The target was the transcriptional regulatory protein ZraR from Nitrososphaeria.

Target sequence: MGNNILIVDDDVGTALFFKICLEDVGHQVTIFNDPGSLLEEFEPGVYDLLITDIRMPRINGFELASRIRIMDSKIRICLATAFEEYYQSIIKSYSDLSFNCIIRKPINKDSFLEIVENRLKQPK

Starting minibinder sequence: HFLSKEELRERLEAIFSDPEYQSGAVPSGEIVRRVHEELGIEDPGALDPDSFEMMLELYKEDPAAGRRAIDALIEAIAEDNERRAAQ

Predicted structure:
Amino acid sequence: MGNNILIVDDDVGTALFFKICLEDVGHQVTIFNDPGSLLEEFEPGVYDLLITDIRMPRINGFELASRIRIMDSKIRICLATAFEEYYQSIIKSYSDLSFNCIIRKPINKDSFLEIVENRLKQPK
Amino acid sequence: HFLSKEELRERLEAIFSDPEYQSGAVPSGEIVRRVHEELGIEDPGALDPDSFEMMLELYKEDPAAGRRAIDALIEAIAEDNERRAAQ
């Protein structure tokens, strides 16, 4: 059945695109346009997947993912990025965080859903 | 002066269905610049070229989903307009 999915992206258009695609296949989606707002409200055990953009003001997606992982050891995490070179450079700095779901923007509906559904099939 | 939700819908439907934009003849950054001017959007981070490209492609391939995306975008713009009007 459907999963509870968090989206954190300061770009409203991207967040809405992800939400519409995920809801079409039966998931429940909650959007935060600001990572600080999510951190204030986050409750462990409620969500199955976090999709976070990497480059965001004040709190980037790596920092957000690290803080969420401290609060919820089971939530799945996907990173979304338009900056392939930035991602490759940064992932070495965060090598103790195992990121196995990368969404490269721009992306179409079918490719996005394939990535998300594959991640949801795997353990947290 | 802010557009009503009905005005936003009319303008966004025209934009997303425009054959020139759908064809890829106009770069997404230029389309976004025109859209921001037409809709009175002053926050440059509200909609970037890559996200607009994804939504435009969604509208082309799945118009029902595209219209739902337009509905959600209208609500986001209207909320931002209310916030600015209260300042």

All structures and binding effects described here were predicted by computation, and none was measured.

Trial 1 made the changes Met54Tyr/Met55Tyr in helix 4 of the binder. Met54 had rested against the target's Thr14, Phe17, Pro106 and Ile107, and Met55 against its Gly13 and Leu16. With the two tyrosines, the predicted affinity for the target fell sharply, and no reliable bound structure emerged. Rigid rings may have fitted poorly where flexible methionines had lain, though either change could have been responsible. The starting sequence remained the working design.

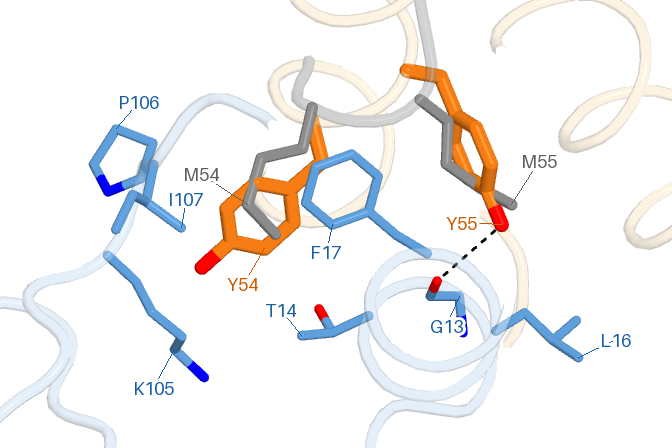
Met54Tyr/Met55Tyr, with old side chains in gray, new ones in orange and target residues, including Gly13, Leu16, Phe17 and Pro106, in blue. In every panel, a dashed line is a polar contact in that particular model; the text goes by what most predictions agree on, which may be fewer bonds.

Trial 2 tested Val26Pro/Met54Asn. The binder's Val26 lay in a loop with no consistent target contact, while Met54 covered the patch around the target's Phe17 and Pro106. The modelled association seemed to deteriorate badly, and the binder's position became uncertain. A short, polar asparagine probably suited that largely nonpolar patch poorly, although the proline might also have disturbed the binder's fold.

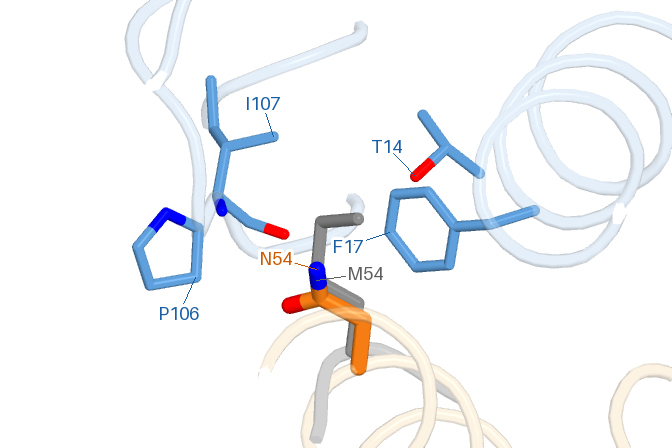
Met54Asn laid onto the working design's pose, beside target Thr14, Phe17, Pro106 and Ile107.

Trial 3 combined Glu53Leu/Met54Ser. The binder's Glu53 had only grazed the target's Pro106, at the edge of the patch held by Met54. For this variant, the computed strength of binding shrank greatly, and no dependable pose was found. Serine was probably too small to replace methionine, but its effect could not be separated from the leucine's.

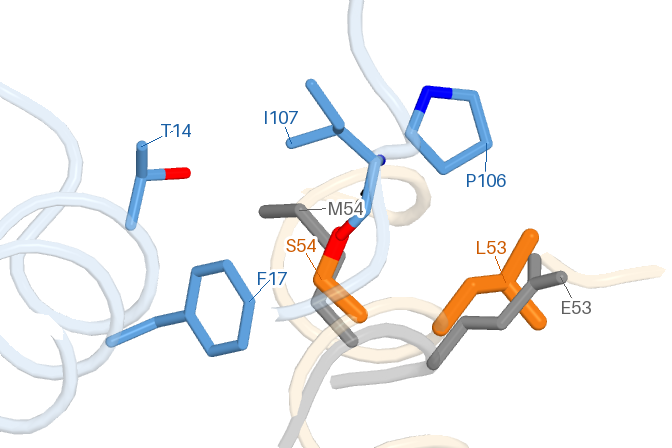
Glu53Leu/Met54Ser beside target Thr14, Phe17, Pro106 and Ile107.

Trial 4 introduced Ser51Thr/Glu53Leu. The binder's Ser51 had hydrogen-bonded to the target's Asp11 and nestled against its Gly13 and Thr14, while Glu53 brushed its Pro106. The model suggested that the pair severely hindered recognition of the target, leaving no clear binding mode. Threonine's extra methyl group may have crowded a close approach. However, Glu53Leu was also present in the previous trial and could have contributed to both losses.

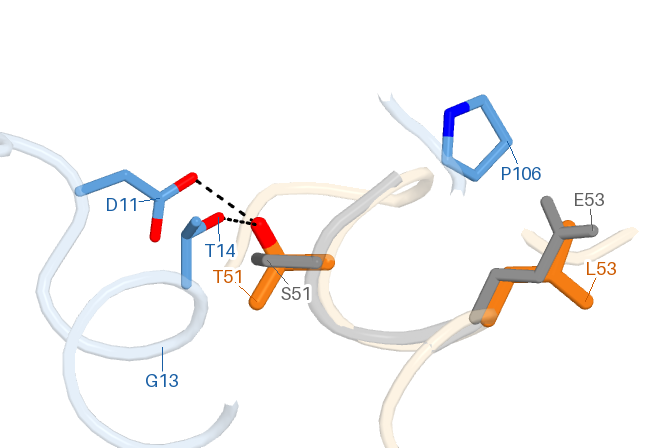
Ser51Thr/Glu53Leu with target Asp11, Gly13, Thr14 and Pro106.

Trial 5 enlarged two small residues with Gly45Asn/Ala65Leu. Gly45, in a binder loop, had lightly touched the target's Asp11, and Ala65, in helix 5, had scarcely reached the target's Ile20 and Asp24. With these changes, the predicted affinity rose, and the variant became the working design. The backbones of binder Asn45 and Ala46 now hydrogen-bonded to those of target Val12 and Gly13, respectively. Leu65 settled against the target's Ile20, Asp24 and Lys109, while the binder's Asp62 lost its salt bridge to that lysine. Either the anchored loop or the fuller packing could have supplied the gain.

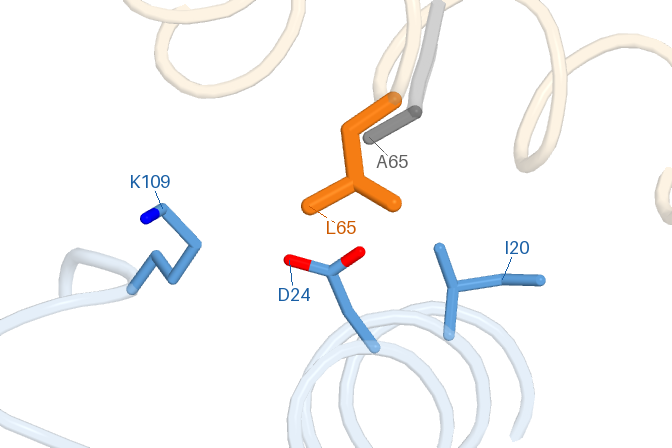
Ala65Leu beside target Ile20, Asp24 and Lys109.

Trial 6 applied Met54Asn/Leu65Ala to the new working design. Met54 still occupied the target's Phe17 and Pro106 patch, and Leu65 lay across its Ile20, Asp24 and Lys109. The modelled association seemed to worsen greatly, and the binder could not be placed with confidence. Both changes removed nonpolar bulk, probably weakening the grip of both binder helices at once.

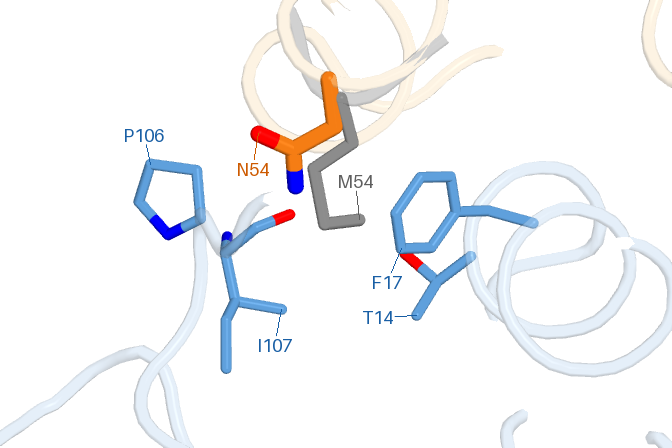
Met54Asn overlaid on the working design's pose, with target Thr14, Phe17, Pro106 and Ile107.

Trial 7 made the single change Ala69Arg in helix 5, where alanine had sat against the target's Ile20. For this variant, the expected strength of binding dropped steeply, with no trustworthy complex to inspect. A long, charged side chain was probably hard to accommodate on the hydrophobic face of the target's helix, where it would have had to shed water.

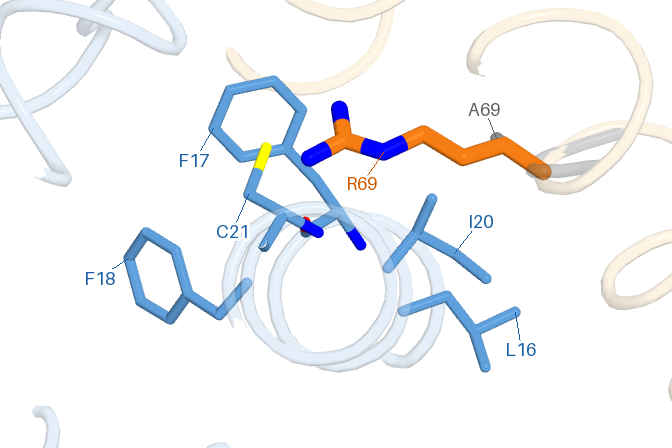
Ala69Arg laid onto the working design's pose, among target Leu16, Phe17, Phe18, Ile20 and Cys21.

Trial 8 tested Leu58Met/Asp62Trp. Leu58, in helix 4, had contacted the target's Phe17 and Lys109, and the binder's loop residue Asp62 had sat near the like charge of target Asp24. The model suggested that the changes strongly impaired recognition, and it gave no settled pose. Any relief of charge repulsion was apparently outweighed, perhaps by tryptophan's bulk or by the loss of leucine's branched shape.

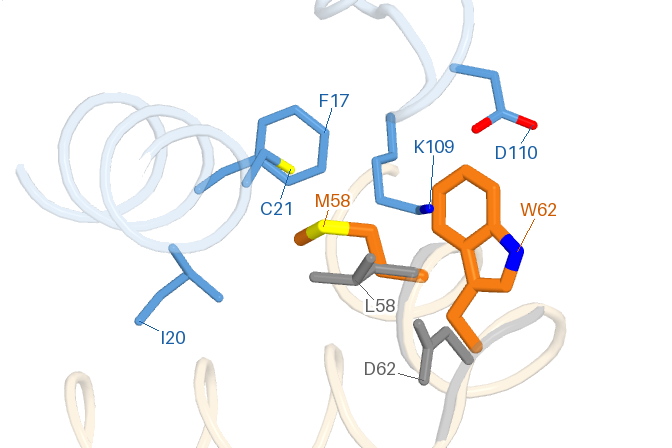
Leu58Met/Asp62Trp overlaid on the working design's pose, near target Phe17, Ile20, Cys21, Lys109 and Asp110.

Trial 9 brought Arg68Gln/Ala69Leu into helix 5. Both old residues had leaned on the target's Ile20, and Arg68 had also formed a salt bridge with its Asp24. With this pair, the predicted affinity stayed about where it was, and the working design was kept. Gln68 lost the bridge and only skimmed Ile20, whereas Leu69 reached both Phe17 and Ile20 of the target. Elsewhere, binder Ser51 gained a hydrogen bond to target Asp11, and binder Asn45 lost its backbone bond to target Val12. The added hydrophobic packing may have offset the lost salt bridge.

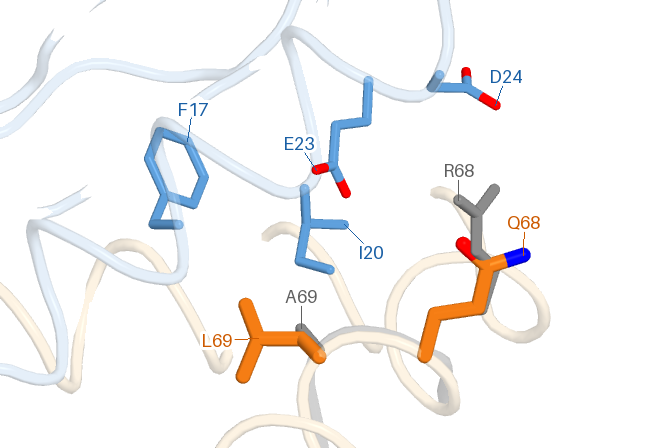
Arg68Gln/Ala69Leu with target Phe17, Ile20, Glu23 and Asp24.

Trial 10 combined Leu65Ala/Ala69Gln. Both old side chains had touched the target's Ile20, with Leu65 extending to its Asp24 and Lys109. The computed association seemed to deteriorate markedly. The new residues made only glancing contacts, and the binder's Arg68 came away from Ile20. Binder Ser51, Asp62 and Leu73 picked up contacts with target Asp11, Lys109 and Leu16, respectively, but these apparently could not make up for the thinner packing around Ile20.

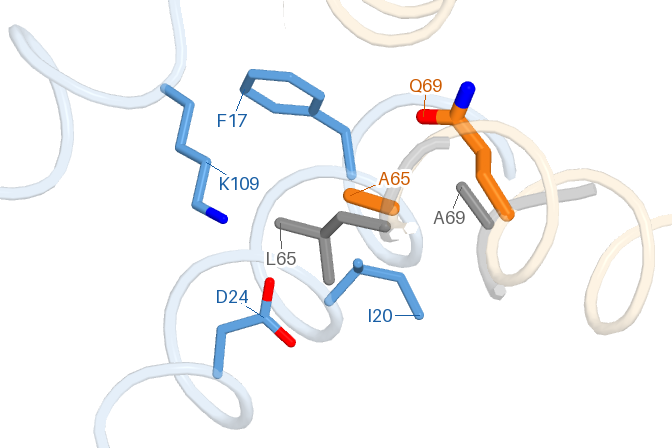
Leu65Ala/Ala69Gln beside target Phe17, Ile20, Asp24 and Lys109.

Trial 11 made the loop change Ala46Ile, at a residue whose backbone had hydrogen-bonded to that of the target's Gly13. For this variant, the predicted strength of binding grew, and the change was carried forward. Ile46 kept the same bond, while binder Asn45 gained packing against target Asp10 and binder Met55 against target Phe17. The isoleucine's own contacts did not explain the gain. Its branched side chain may have steadied the loop and helped seat other residues.

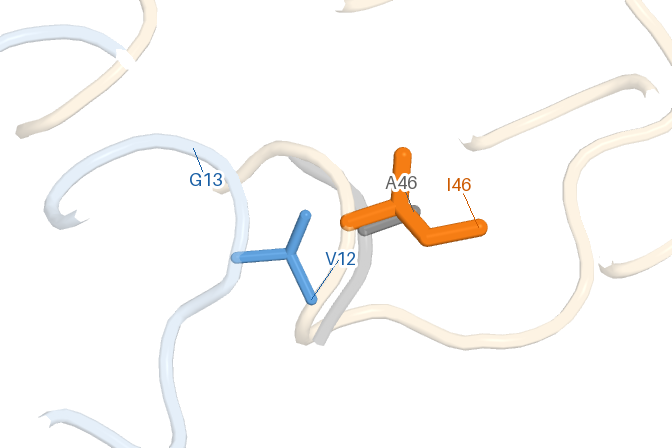
Ala46Ile next to target Val12 and Gly13.

Trial 12 placed Asp50Ile/Ser51Leu in helix 4. Asp50 had made faint contact with the target's Ala82 and Pro106, and Ser51 had fitted against its Gly13. The model suggested that the pair greatly hindered recognition, and the bound arrangement was left unresolved. As with threonine earlier, a larger residue at binder position 51 may have lacked room, although neither substitution was tested alone.

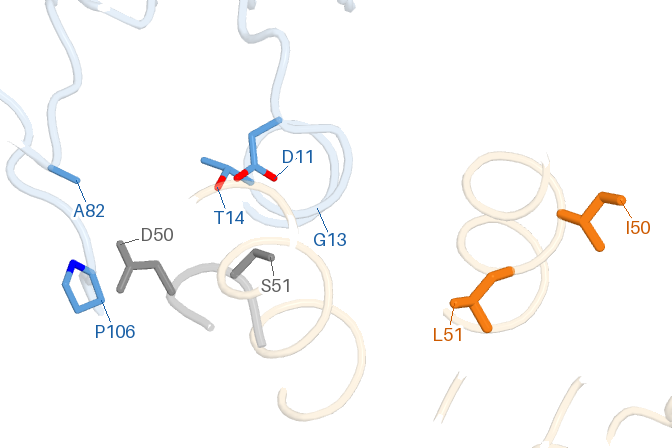
Asp50Ile/Ser51Leu laid onto the working design's pose, with target Asp11, Gly13, Thr14, Ala82 and Pro106.

Trial 13 tested Asn45Phe/Leu65Lys. Asn45 had touched the target's Asp10 and bonded through its backbone to target Val12, while Leu65 covered target Ile20, Asp24 and Lys109. With these changes, the computed affinity fell a long way, and no credible pose remained. The lysine was a plausible cause, since it would have put a positive charge beside the target's nonpolar Ile20 and positive Lys109, but the phenylalanine could not be cleared.

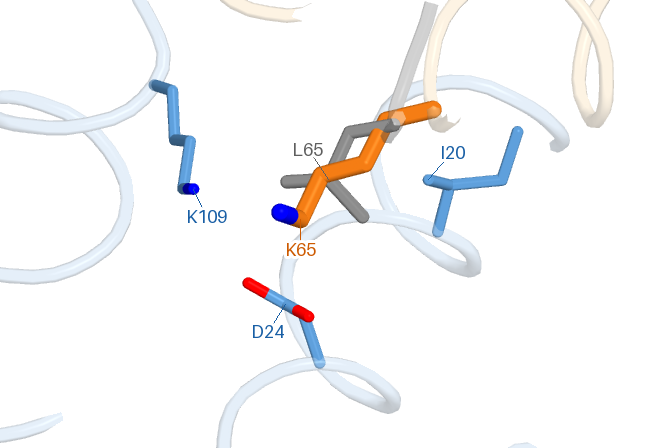
Leu65Lys beside target Ile20, Asp24 and Lys109.

Trial 14 made the change Ile74Val at a helix 5 position with no lasting target contact. The modelled association seemed to hold, and the change was not adopted. Valine likewise stayed out of the interface, which probably explained why shortening the side chain mattered so little.

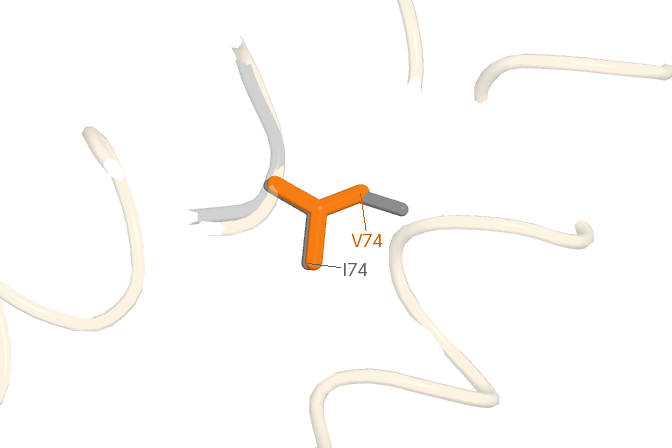
Ile74Val, with no target residue near enough to be drawn.

Trial 15 paired Leu65Val/Leu73Arg in helix 5. Leu65 had spanned the target's Ile20, Asp24 and Lys109, and Leu73 had just reached its Leu16. For this variant, the predicted strength of binding shrank drastically, and the binder had no well-defined placement. Arginine may have been unwelcome near the hydrophobic target helix, as at binder position 69. Valine, shorter than leucine and less suited to helices, may also have contributed.

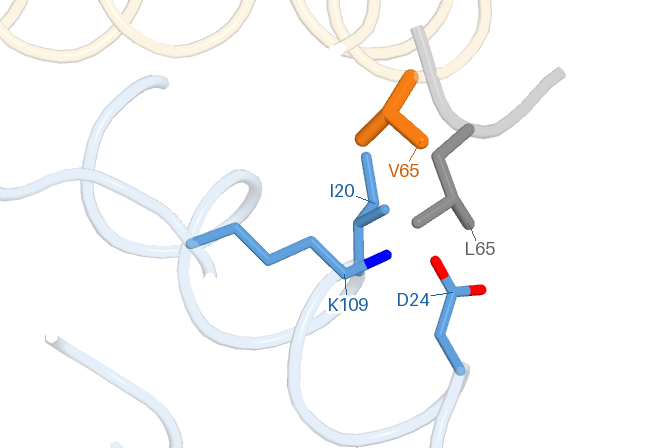
Leu65Val with target Ile20, Asp24 and Lys109.

Trial 16 introduced Asp48Thr/Asp50Thr. The binder's loop residue Asp48 had lain close to the similarly charged target Asp11, and Asp50 had brushed target Ala82 and Pro106. The model suggested that the pair enhanced recognition of the target, and both changes entered the working design. Thr48 packed against Asp11 and hydrogen-bonded to it. Thr50 only grazed the target's Thr14, Lys105 and Pro106, and the binder's Glu53 lost its packing against that proline. Trading repulsion for a hydrogen bond was a likely reason for the gain, though neither threonine was tested separately.

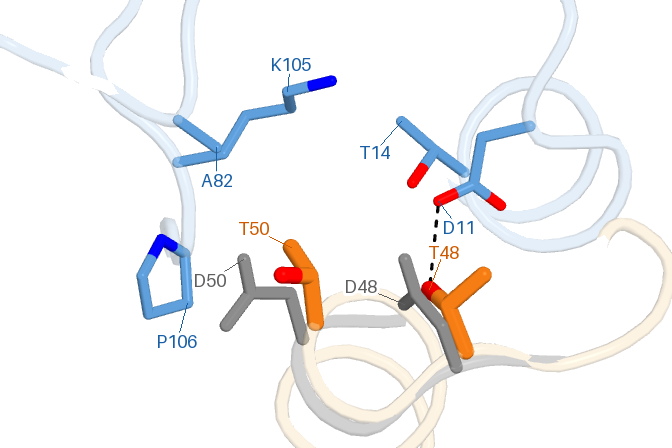
Asp48Thr/Asp50Thr among target Asp11, Thr14, Ala82, Lys105 and Pro106.

Trial 17 tested Asn45Tyr, where asparagine had rested on the target's Asp10 and shared a backbone hydrogen bond with its Val12. With tyrosine, the predicted affinity remained roughly level, so the working design kept Asn45. Both contacts survived, suggesting that this position depended more on its backbone than on a particular side chain. Tolerance of a ring here also pointed toward Leu65Lys as the larger problem in trial 13.

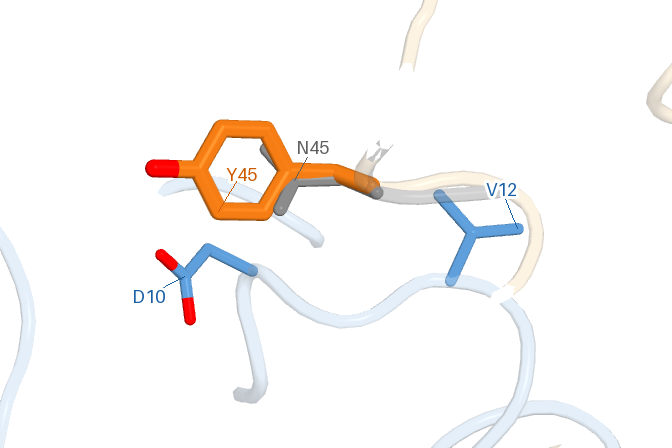
Asn45Tyr next to target Asp10 and Val12.

Trial 18 made the helix 4 changes Glu57Lys/Leu58Phe. Glu57 had lightly touched the target's Asn108, and Leu58 had lain against its Phe17 and Lys109. The computed association seemed to deteriorate severely. Lys57 found no stable partner, while Phe58 kept leucine's contacts and added target Ile20 and Cys21. Binder Asp62 moved away from target Asp24 and formed a salt bridge with Lys109, and binder Arg68 gained one with target Glu23. These richer contacts did not explain the loss, although a strained fit of the ring or the charge reversal might have.

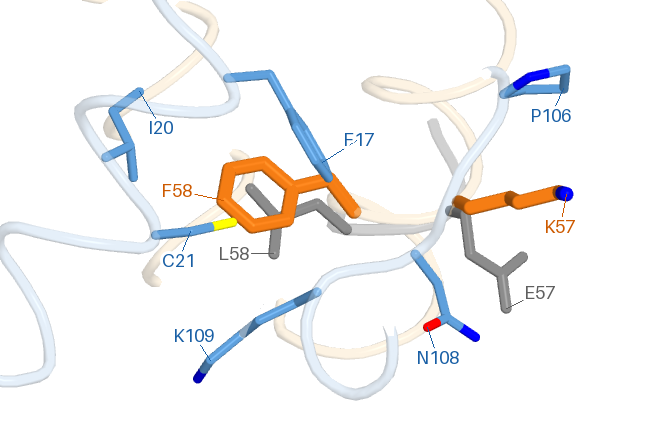
Glu57Lys/Leu58Phe with target Phe17, Ile20, Cys21, Pro106, Asn108 and Lys109.

Trial 19 combined Leu65Ser/Ala76Pro in helix 5. Leu65 had covered the target's Ile20, Asp24 and Lys109, and Ala76 had skimmed its Val12 and Leu16. For this variant, the expected strength of binding persisted, and the working design was left unchanged. Ser65 hydrogen-bonded to Asp24 and Lys109, and Pro76 pressed against Val12. Binder Ser51, Asp62 and Leu73 also gained contacts with target Asp11, Lys109 and Leu16, respectively. The serine's polar bonds, perhaps helped by the proline's packing, may have compensated for the missing leucine.

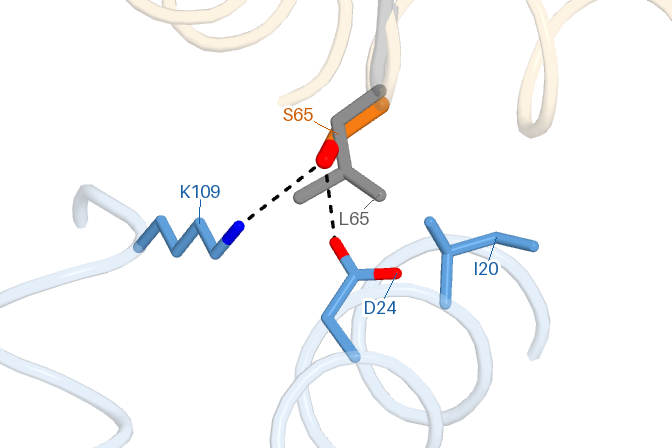
Leu65Ser beside target Ile20, Asp24 and Lys109.

The best design overall was that of trial 16, which differed from the start by Gly45Asn/Ala46Ile/Asp48Thr/Asp50Thr/Ala65Leu. It was predicted to bind far better than the starting design, and its interface was modelled with confidence.

Final sequence: HFLSKEELRERLEAIFSDPEYQSGAVPSGEIVRRVHEELGIEDPNILTPTSFEMMLELYKEDPALGRRAIDALIEAIAEDNERRAAQ

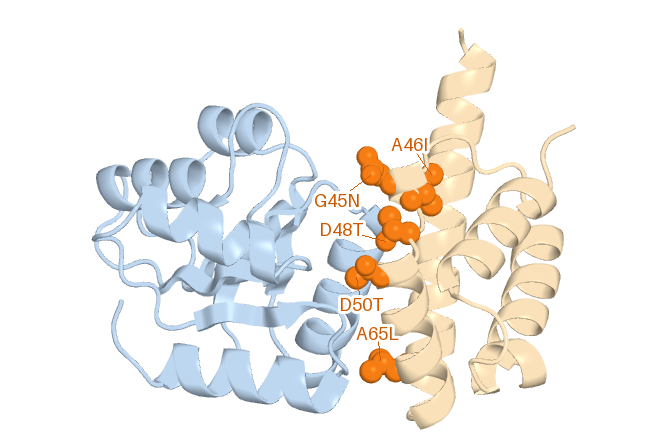
The final complex, with the target in pale blue, the binder in pale orange and side chains that differ from the start as orange spheres.

The predictions favored a binder that covered the target's helix from Gly13 to Ile20, and the neighboring stretch from Pro106 to Lys109, with nonaromatic hydrophobic side chains. Binder Met54, Met55, Leu58, Leu65 and Ala72 carried this packing, with a small Ser51 against target Gly13 and Thr14 and with Arg68 bridging to target Asp24. At the target's acidic loop, they favored backbone hydrogen bonds from binder positions 45 and 46 to the adjoining Val12 and Gly13, isoleucine at 46, and neutral threonines over aspartates at 48 and 50. Binder position 45 accepted asparagine or tyrosine, while serine at 65 and leucine at 69 were each tolerated alongside a second change.

The predictions clearly disfavored arginine at binder position 69, facing target Ile20. They also went against every variant that replaced binder Met54, Met55 or Leu58, enlarged Ser51, or exchanged Leu65 for alanine, valine or lysine, though those warnings all rested on paired changes.